User: A lysine on one of the target's loops meets aspartates from both chains of this antibody Fv. The target is the transcriptional coactivator p15 (PC4) C-terminal domain-containing protein from a Nitrospinae bacterium.

Target: MSQENKLVAEIQKNDLEVVRVSLTEYKGKDYFDIRLYYREDGDWRPTKKGLTLAIGLLPELKKAIQALDKALTQQQKKEL

Starting Fv: VH: QVQLQQSGAELVKPGASVKISCKASGYTFTKHDMNWVKQRPGKGLEWIGQIQTSTGFVNYNGKFKGKATLTADKSSSTAYMQFSSLTSEDSAVYFCARDREPQFDDEEYWGQGTTLTVSS VL: DIQMTQTTSSLSASLGDRVSISCRASQDVKKELNWYQQKPDGTVKLLIHYTDNLQSGVPSRFSGSGFGTDYSLTITNLEQEDIATYFCQQDFLYPLTFGAGTKLEIK

Modelled complex:
């Protein structure tokens, strides 16, 4: 079978789509994956829409998310 | 000018292994992922998998997991596909194809194809 | 896996004709549907991505359309260079899958 993914977090986008954050390993290297999944016949199936990065880039992603949060306008923050 | 130059035709016996190369030029190798596709007469086209050239991570079609191994060598800008335990079902033309990446180049390019013949 | 069906395996037409090639997916592919051309010499290229976006250098006489499970490729003003086999392909869900192809011949 395919690579084993460890599901870490899930964001419900709508009734048919979720964003999954997963840990995975391939040939001795560790990665994380952030990917759109679609509901098919009671299962969630991965779409081509996603991002897989080496685990060492996680600190940089955290910095980028913090920068995104700081860039929000006062009006946009009301949506949080 | 983007080019993908594949290695030449292979004639091998059942049970052997083979490694097919795809040398990229005309662009930054790590900015685009590489797909591999199998074509048999009468069976159409089958997607084997995609290697992320920047990280080495591979998304396999489950049908080919364990049969094909995709790798990439950044220093030579070359993608590779290795098969093991070959059978006559593996006789086909194999293509590498550079994926689109809208932020860099929104064009897809294909290699010329590599014919693999597995015969006893 | 998503099955891609091209029911017409072979199509004959005259120079200058308008032809349409059909492709049906086994489920909604959300317009993530591409068209490929394979010339008689074996060379393959992407013509259209995401239903109707023409790749650079593709003549405007090629167009795509579709929604849900039903898609088509249309070639107007057919030229000799359009002799090829045309494949649809979905890239909505892994694994990516192709139709069996429609061979276009000029009579």
């Amino acid at each position: 079978m395919s690579q084993e993914n460890k599901l870490v977090a899930e964001i419900q986008k709508n009734d048919l789509e979720v964003v999954r954050v997963s840990l995975t390993e391939y040939k001795g290297k560790d990665y994380f994956d952030i990917r759109l999944y679609y509901r098919e016949d009671g299962d969630w199936r991965p779409t081509k829409k996603g991002l897989t990065l080496a685990i060492g880039l996680l600190p940089e992603l955290k910095k980028a998310i913090q920068a995104l949060d700081k860039a929000l306008t006062q009006q946009q923050k009301k949506e949080l | 000018q983007v080019q993908l130059q594949q290695s030449g035709a292979e004639l091998v016996k059942p049970g052997a292994s083979v490694k097919i190369s795809c040398k990229a030029s005309g662009y930054t190798f790590t900015k685009h992922d590489m797909n591999w596709v199998k074509q048999r007469p009468g069976k159409g086209l089958e997607w084997i998998g995609q290697i992320q050239t920047s990280t080495g991570f591979v998304n396999y079609n489950g049908k080919f997991k364990g049969k094909a191994t995709l790798t990439a060598d950044k220093s030579s800008s070359t993608a590779y596909m290795q098969f093991s335990s070959l059978t006559s079902e593996d006789s086909a033309v194999y293509f590498c194809a550079r994926d689109r990446e809208p932020q860099f180049d929104d064009e897809e390019y294909w290699g010329q194809g590599t014919t693999l013949t597995v015969s006893s | 896996d998503i099955q891609m069906t091209q029911t017409t395996s072979s199509l004959s037409a005259s120079l200058g004709d308008r032809v349409s090639i059909s492709c049906r997916a086994s489920q909604d592919v959300k317009k993530e549907l591409n068209w490929y051309q394979q010339k008689p010499d074996g060379t393959v290229k992407l013509l259209i991505h995401y239903t109707d976006n023409l790749q650079s250098g593709v003549p405007s006489r090629f167009s795509g359309s579709g929604f849900g499970t039903d898609y088509s490729l249309t070639i107007t003003n057919l030229e000799q260079e359009d002799i090829a086999t045309y494949f649809c392909q979905q890239d909505f869900l892994y694994p990516l899958t192709f139709g069996a192809g429609t061979k276009l011949e000029i009579k």

What surrounds that lysine?

Model: It is K48, paired with heavy D99 and light D91. Light CDR-L3 lies along R45 to K48, while heavy CDR-H2 covers a strand surface bearing Y26 and Y31. All structures and outcomes here are computed, not measured. Numbering is sequential along each chain, and residues not marked heavy or light are the target's.

User: Heavy V58 touches Y26 and makes a backbone hydrogen bond to Q3; light L93 rests on T47. What does heavy V58A + light L93I do?

Model: The modelled interface improves, making this the incumbent. The alanine keeps the valine's contacts, and the isoleucine turns to Y38. In the framework, heavy L70 gains a backbone hydrogen bond to Y26 and heavy T71 meets K27. A smaller side chain may let that region settle closer, though neither mutation is isolated.

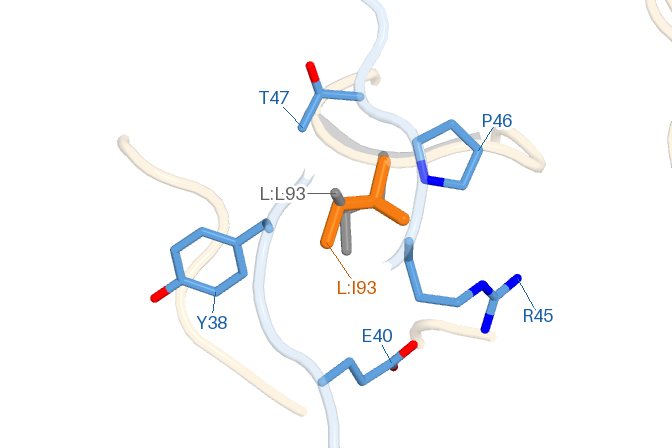
Light L93I near Y38 and T47, with the old side chain gray, the new one orange and target residues blue. Here and below, any dashes link polar atoms that lie close in one sampled model; a bond that most other predictions lack is treated as absent in the text.

User: Heavy F57 touches Q3, T24, Y26, Y31 and T52. Light F92 contacts Y38 and T47 and bonds backbone to backbone with K48. How about heavy F57Y + light F92L?

Model: Predicted binding is essentially unchanged, so the incumbent stays. The tyrosine hydrogen-bonds to T24 and light K30 pairs with E17, but the leucine keeps only Y38. Gains and losses may cancel.

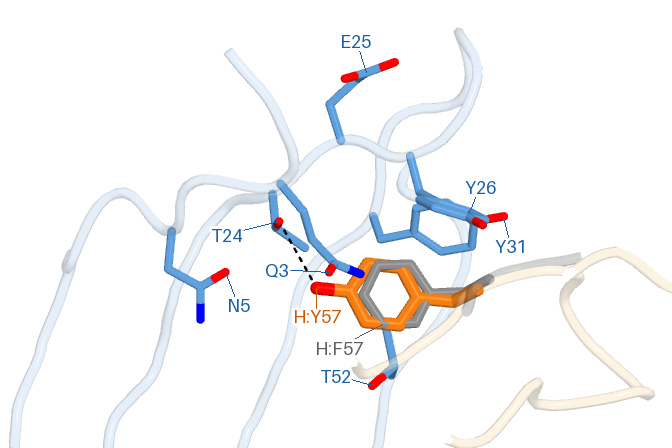
Heavy F57Y among T24, Y26, Y31 and T52.

User: And heavy F57Y + light F92L + light I93Y, which also replaces the isoleucine against Y38?

Model: This is computed to be favorable, and all three mutations enter the new incumbent. Light Y93 spans Y38 and T47, light L92 keeps the K48 backbone bond and touches K49, and heavy Y57 hydrogen-bonds to Q3 and T24. Only light I93Y separates this from the previous design, so it makes the difference here, probably because the broad ring steadies the loop.

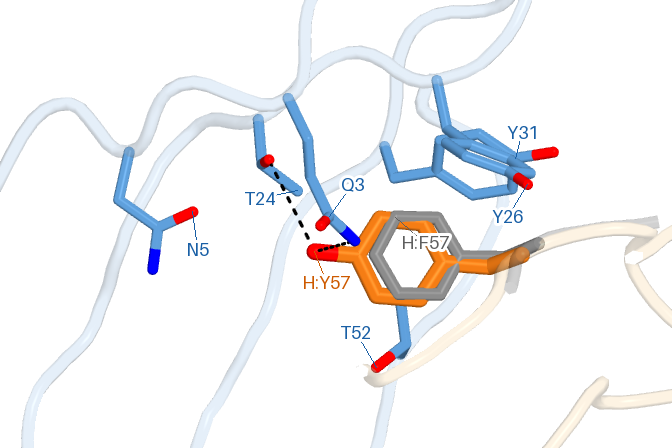
Heavy F57Y with Q3, T24, Y26 and Y31.

User: Light Y94 lies along P46, T47 and K48, with backbone bonds to Y38 and P46. What happens with light Y93I + light Y94Q?

Model: The modelled interface deteriorates sharply. Glutamine makes backbone bonds to R45 and P46 but loses the ring's packing, while the isoleucine touches Y38, E40 and R45. K48 loses its links to heavy D99 and light L92. Only light Y94Q distinguishes this from the second design, suggesting that the ring helps position K48.

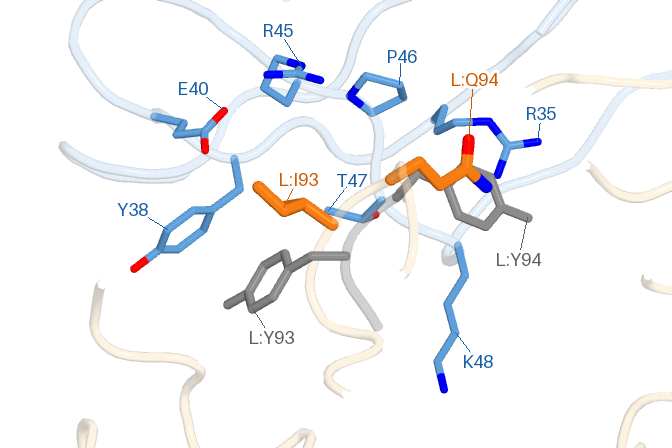
Light Y94Q and light Y93I beside Y38 and R45 through K48.

User: Heavy G56 only grazes Y26 and Y31, and light Y93 covers Y38 and T47. What about heavy G56K + light Y93S?

Model: It is predicted to weaken binding greatly, and no reliable bound arrangement emerges. Lysine might crowd the heavy loop, and serine offers little packing surface, but there are no trustworthy contacts to check.

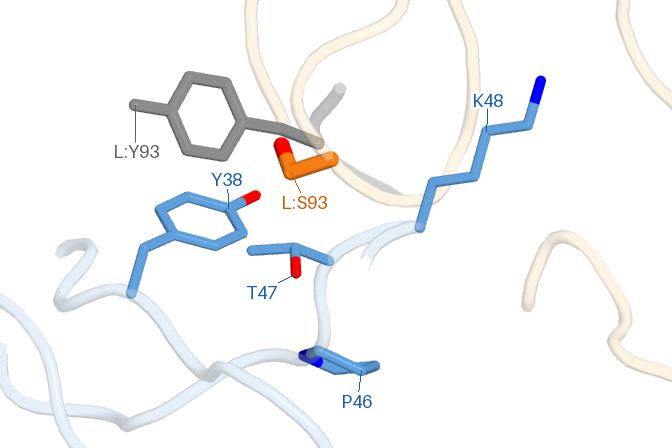
Light Y93S laid onto the incumbent's pose, near Y38 and T47.

User: Heavy M34, in CDR-H1, has no lasting target contact. How does heavy M34I + light Y93I fare?

Model: It is computed to be unfavorable. Heavy I34 also stays off the target. Light I93 touches Y38 and R45 but not T47, and light L92 loses its K48 backbone bond. The missing ring is the likelier cause.

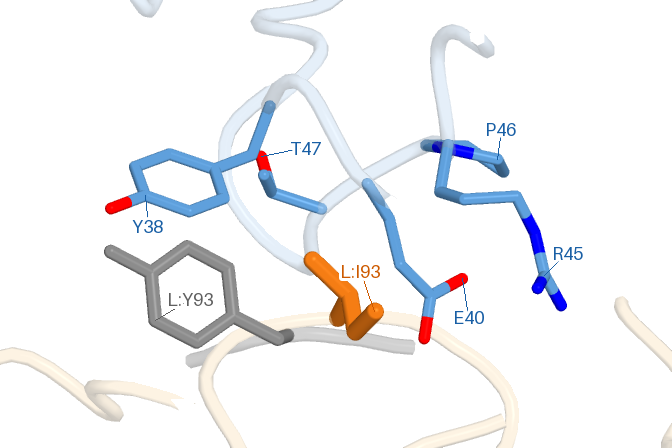
Light Y93I near Y38, R45 and T47.

User: Heavy H32 makes no steady contact, heavy Y57 bonds to Q3 and T24, and heavy A58 sits against Y26. What of heavy H32Y + Y57F + A58V?

Model: Predicted binding weakens markedly. Phenylalanine keeps the packing but has no hydroxyl for those bonds. Valine makes alanine's contacts, and heavy Y32 finds no partner. The lost bonds may contribute, but contacts alone hardly explain so large a drop.

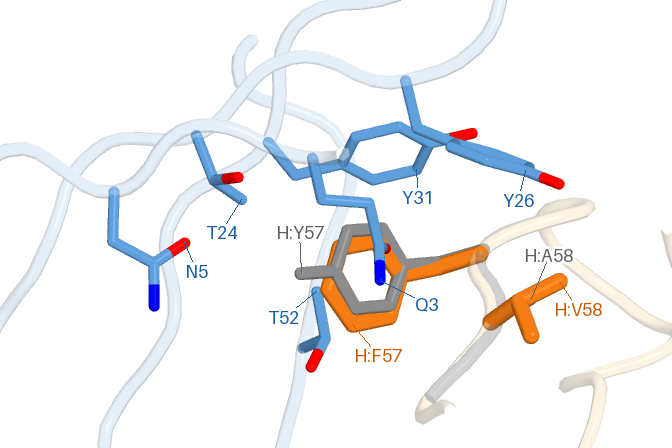
Heavy Y57F and heavy A58V by Q3, T24 and Y26.

User: Heavy T55 has a backbone bond to Y31, heavy Y57 covers the strand surface, and heavy D99 pairs with K48. What does heavy T55W + Y57L + D99W give?

Model: A much poorer modelled interface. Heavy W55 adds packing on Y31 and the target's A54 and L57, but the new leucine leaves Q3 and T24, and heavy W99 has no steady partner. Heavy Q52 also loses its bond to T52. Extra hydrophobic surface apparently cannot repay the lost polar interactions.

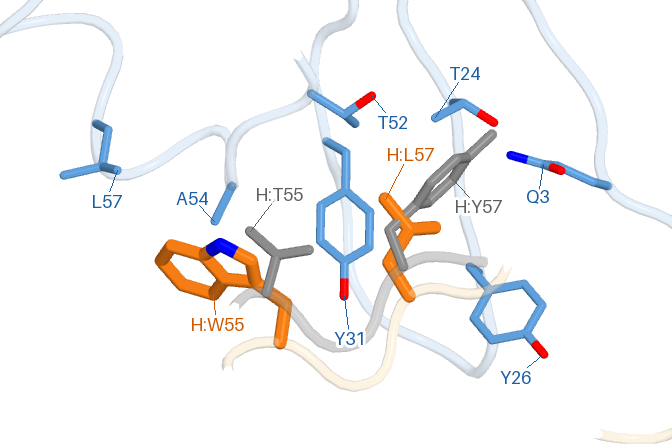
Heavy Y57L and heavy T55W with Y26, Y31, T52 and A54.

User: Light D91 forms a salt bridge with K48, near where light Y93 meets T47. And light D91S + light Y93R?

Model: That is computed to be highly unfavorable, with no dependable placement of the Fv. Removing an acid and adding a base plausibly suits a stretch bearing R45, K48 and K49 badly.

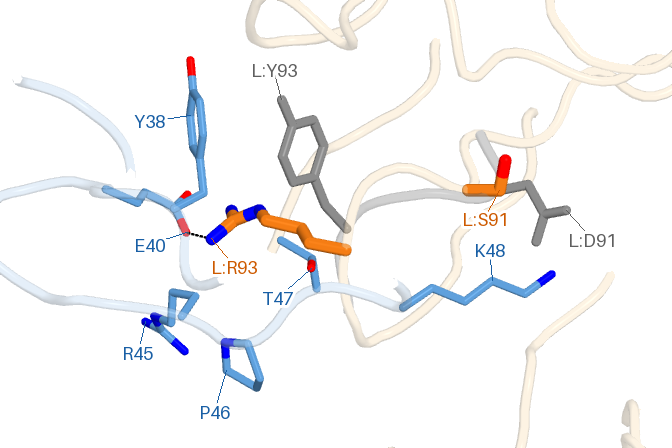
Light Y93R and light D91S near Y38, R45 and K48.

User: Heavy A58 touches Y26, and light Y93 touches Y38 and T47. How does heavy A58V + light Y93I compare?

Model: The modelled interface deteriorates severely. Valine keeps the local contacts, but heavy Y57 loses its T24 bond. Isoleucine lies on R45 and T47, and light L92 loses its K48 bond. This is the second design plus heavy A58V, so the branched side chain seems costly, perhaps by shifting CDR-H2.

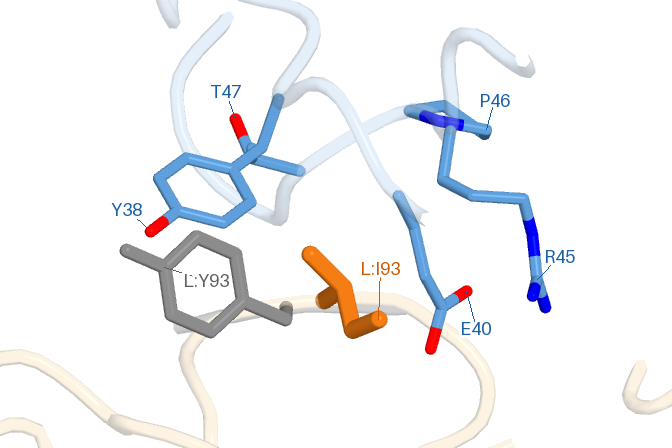
Light Y93I with Y38, R45 and T47.

User: Heavy G56 brushes Y26 and Y31, heavy Y57 bonds to Q3 and T24, and light E32 pairs with K49. What about heavy G56L + heavy Y57L + light E32Q?

Model: Binding is predicted to weaken substantially. Heavy L56 only skims Y26, heavy L57 misses T24 and T52, and neutral light Q32 lets go of K49. Heavy A58 and heavy Y60 both come off Y26, so damage probably arises on both chains.

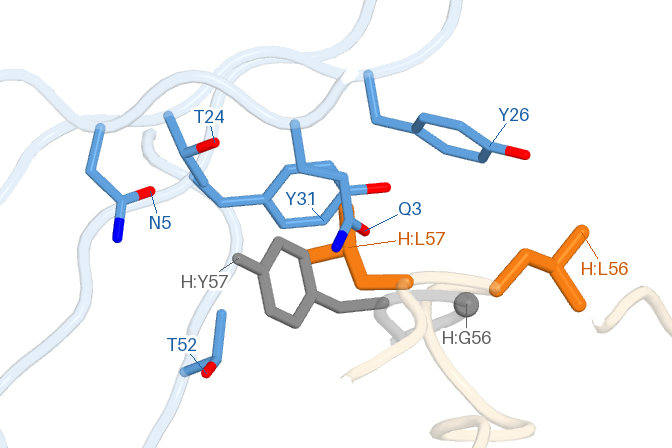
Heavy Y57L and heavy G56L near T24, Y26 and Y31.

User: Heavy D99 and light D91 pair with K48, and light E32 with K49. What follows from heavy D99W + light E32D + light D91E?

Model: The result is computed to be strongly unfavorable. Light E91 still bridges to K48, but the tryptophan hardly reaches it, and the shorter light D32 scarcely meets K49. Reach may matter as well as charge, though the mutations cannot be separated.

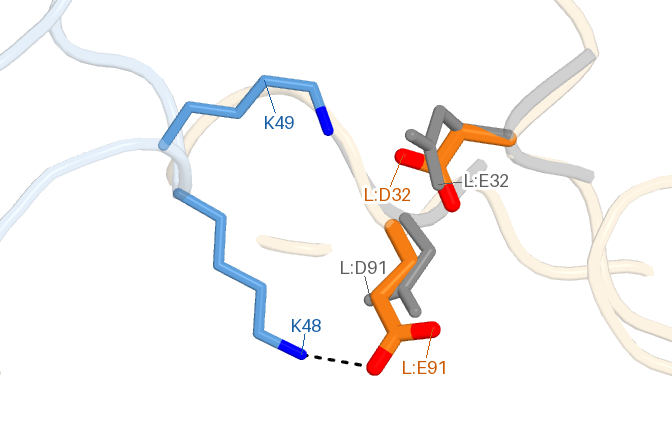
Light D91E and light E32D beside K48 and K49.

User: Light L92 bonds to the K48 backbone and touches K49. What if it changes along with the tyrosines facing T24 and Y38, in heavy Y57F + light L92S + light Y93I?

Model: The modelled interface deteriorates a great deal. Phenylalanine loses the hydroxyl's bonds, isoleucine leaves T47, and serine only grazes T47 and K48. The first design differs only in having light F92, so this position seems to need hydrophobic bulk.

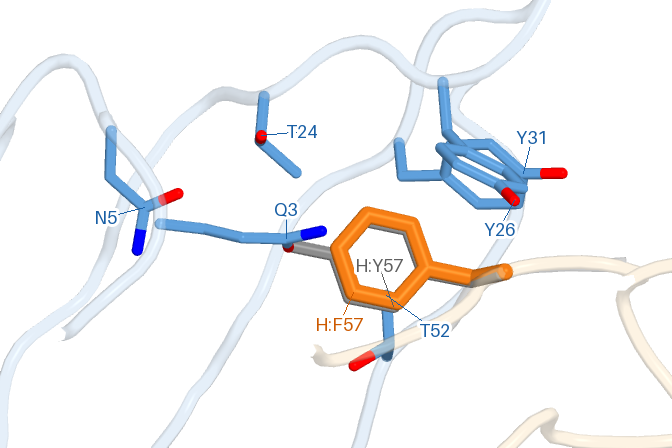
Heavy Y57F among Q3, T24, Y26 and Y31.

User: Heavy A58 adjoins Q3 and Y26, while light E32 and light D91 hold K49 and K48. And heavy A58F + light E32Q + light D91Y?

Model: Predicted binding falls steeply, and the complex has no credible pose. Lost charge pairing and crowding near Y26 are both possible causes.

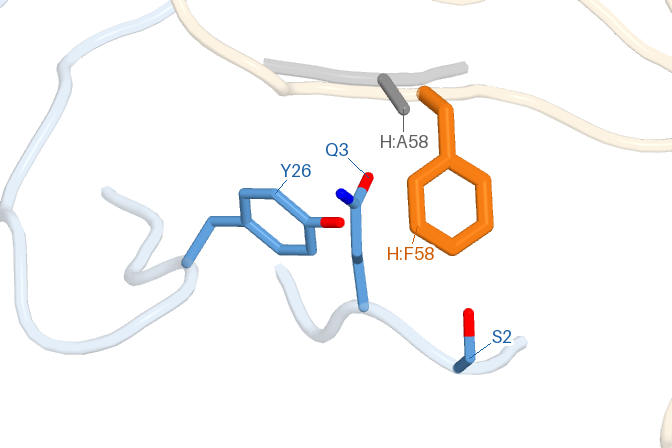
Heavy A58F near S2, Q3 and Y26.

User: Heavy T55 bonds to Y31 through backbone, and light E32 pairs with K49. What does heavy T55Y + light E32N do?

Model: It is computed to be very unfavorable. The tyrosine adds packing on Y31, L53 and A54, but asparagine hardly touches K49. The light D91 bridge to K48 and the heavy Y57 bond to T24 also vanish. Either the lost charge or the added bulk could unsettle the fit.

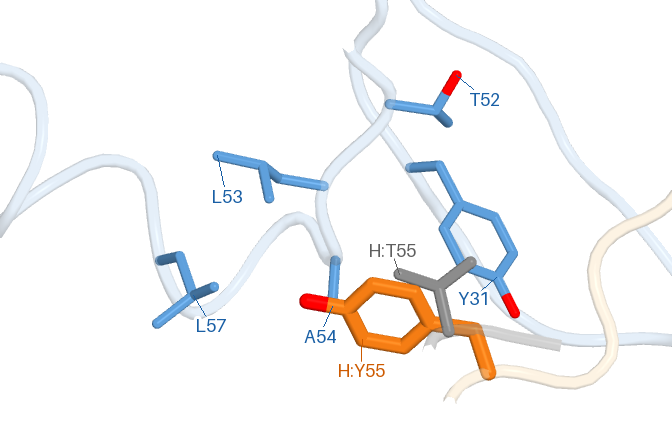
Heavy T55Y with Y31, L53 and A54.

User: Heavy Y57 lies across Y26 and Y31, heavy N59 has no steady contact, and light Y93 covers Y38 and T47. How about heavy Y57M + heavy N59T + light Y93I?

Model: This is predicted to weaken binding drastically, leaving the pose uncertain. Removing a ring from each chain may loosen both patches, though contacts cannot confirm it.

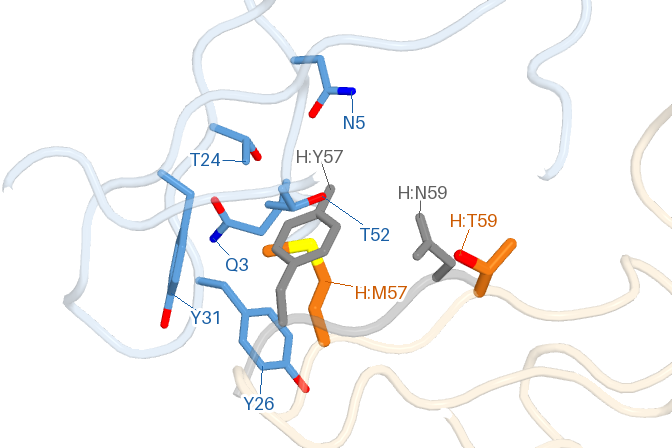
Heavy Y57M and heavy N59T near T24, Y26 and Y31.

User: Which design is best overall?

Model: The third, which differs from the start by heavy F57Y + heavy V58A + light F92L + light L93Y. Its interface is confidently modelled and is predicted to be far better than the starting one.

Final Fv: VH: QVQLQQSGAELVKPGASVKISCKASGYTFTKHDMNWVKQRPGKGLEWIGQIQTSTGYANYNGKFKGKATLTADKSSSTAYMQFSSLTSEDSAVYFCARDREPQFDDEEYWGQGTTLTVSS VL: DIQMTQTTSSLSASLGDRVSISCRASQDVKKELNWYQQKPDGTVKLLIHYTDNLQSGVPSRFSGSGFGTDYSLTITNLEQEDIATYFCQQDLYYPLTFGAGTKLEIK

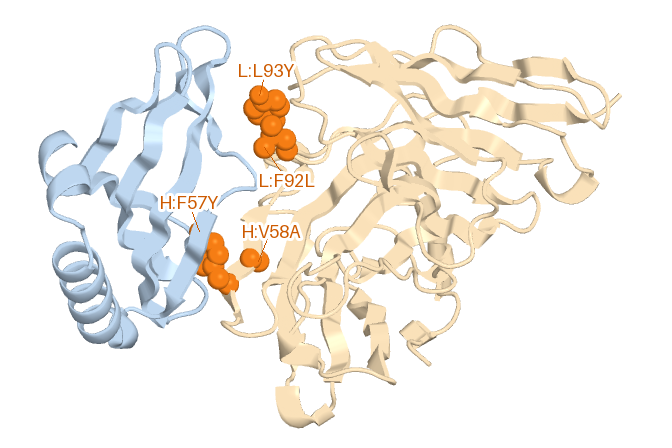
The final complex, target pale blue and binder pale orange, with side chains that differ from the start as orange spheres.

User: What does this target want from a binder?

Model: The predictions favor covering two patches. On the strand surface around T24, Y26 and Y31, they favor tyrosine at heavy 57 for packing and hydrogen bonding, and a small alanine at heavy 58, with heavy Y60 holding Y26. Along Y38 and P46 to K49, they favor tyrosines at light 93 and 94 and a sizeable hydrophobic residue at light 92. They also favor keeping heavy D99 and light D91 against K48, and light E32 against K49.

The changes to avoid are neutralizing those acids, shortening light E32, replacing those tyrosines, and enlarging heavy 55, 56 or 58. Most of these appear only in combination, so the overall pattern is firmer than the verdict on any single mutation.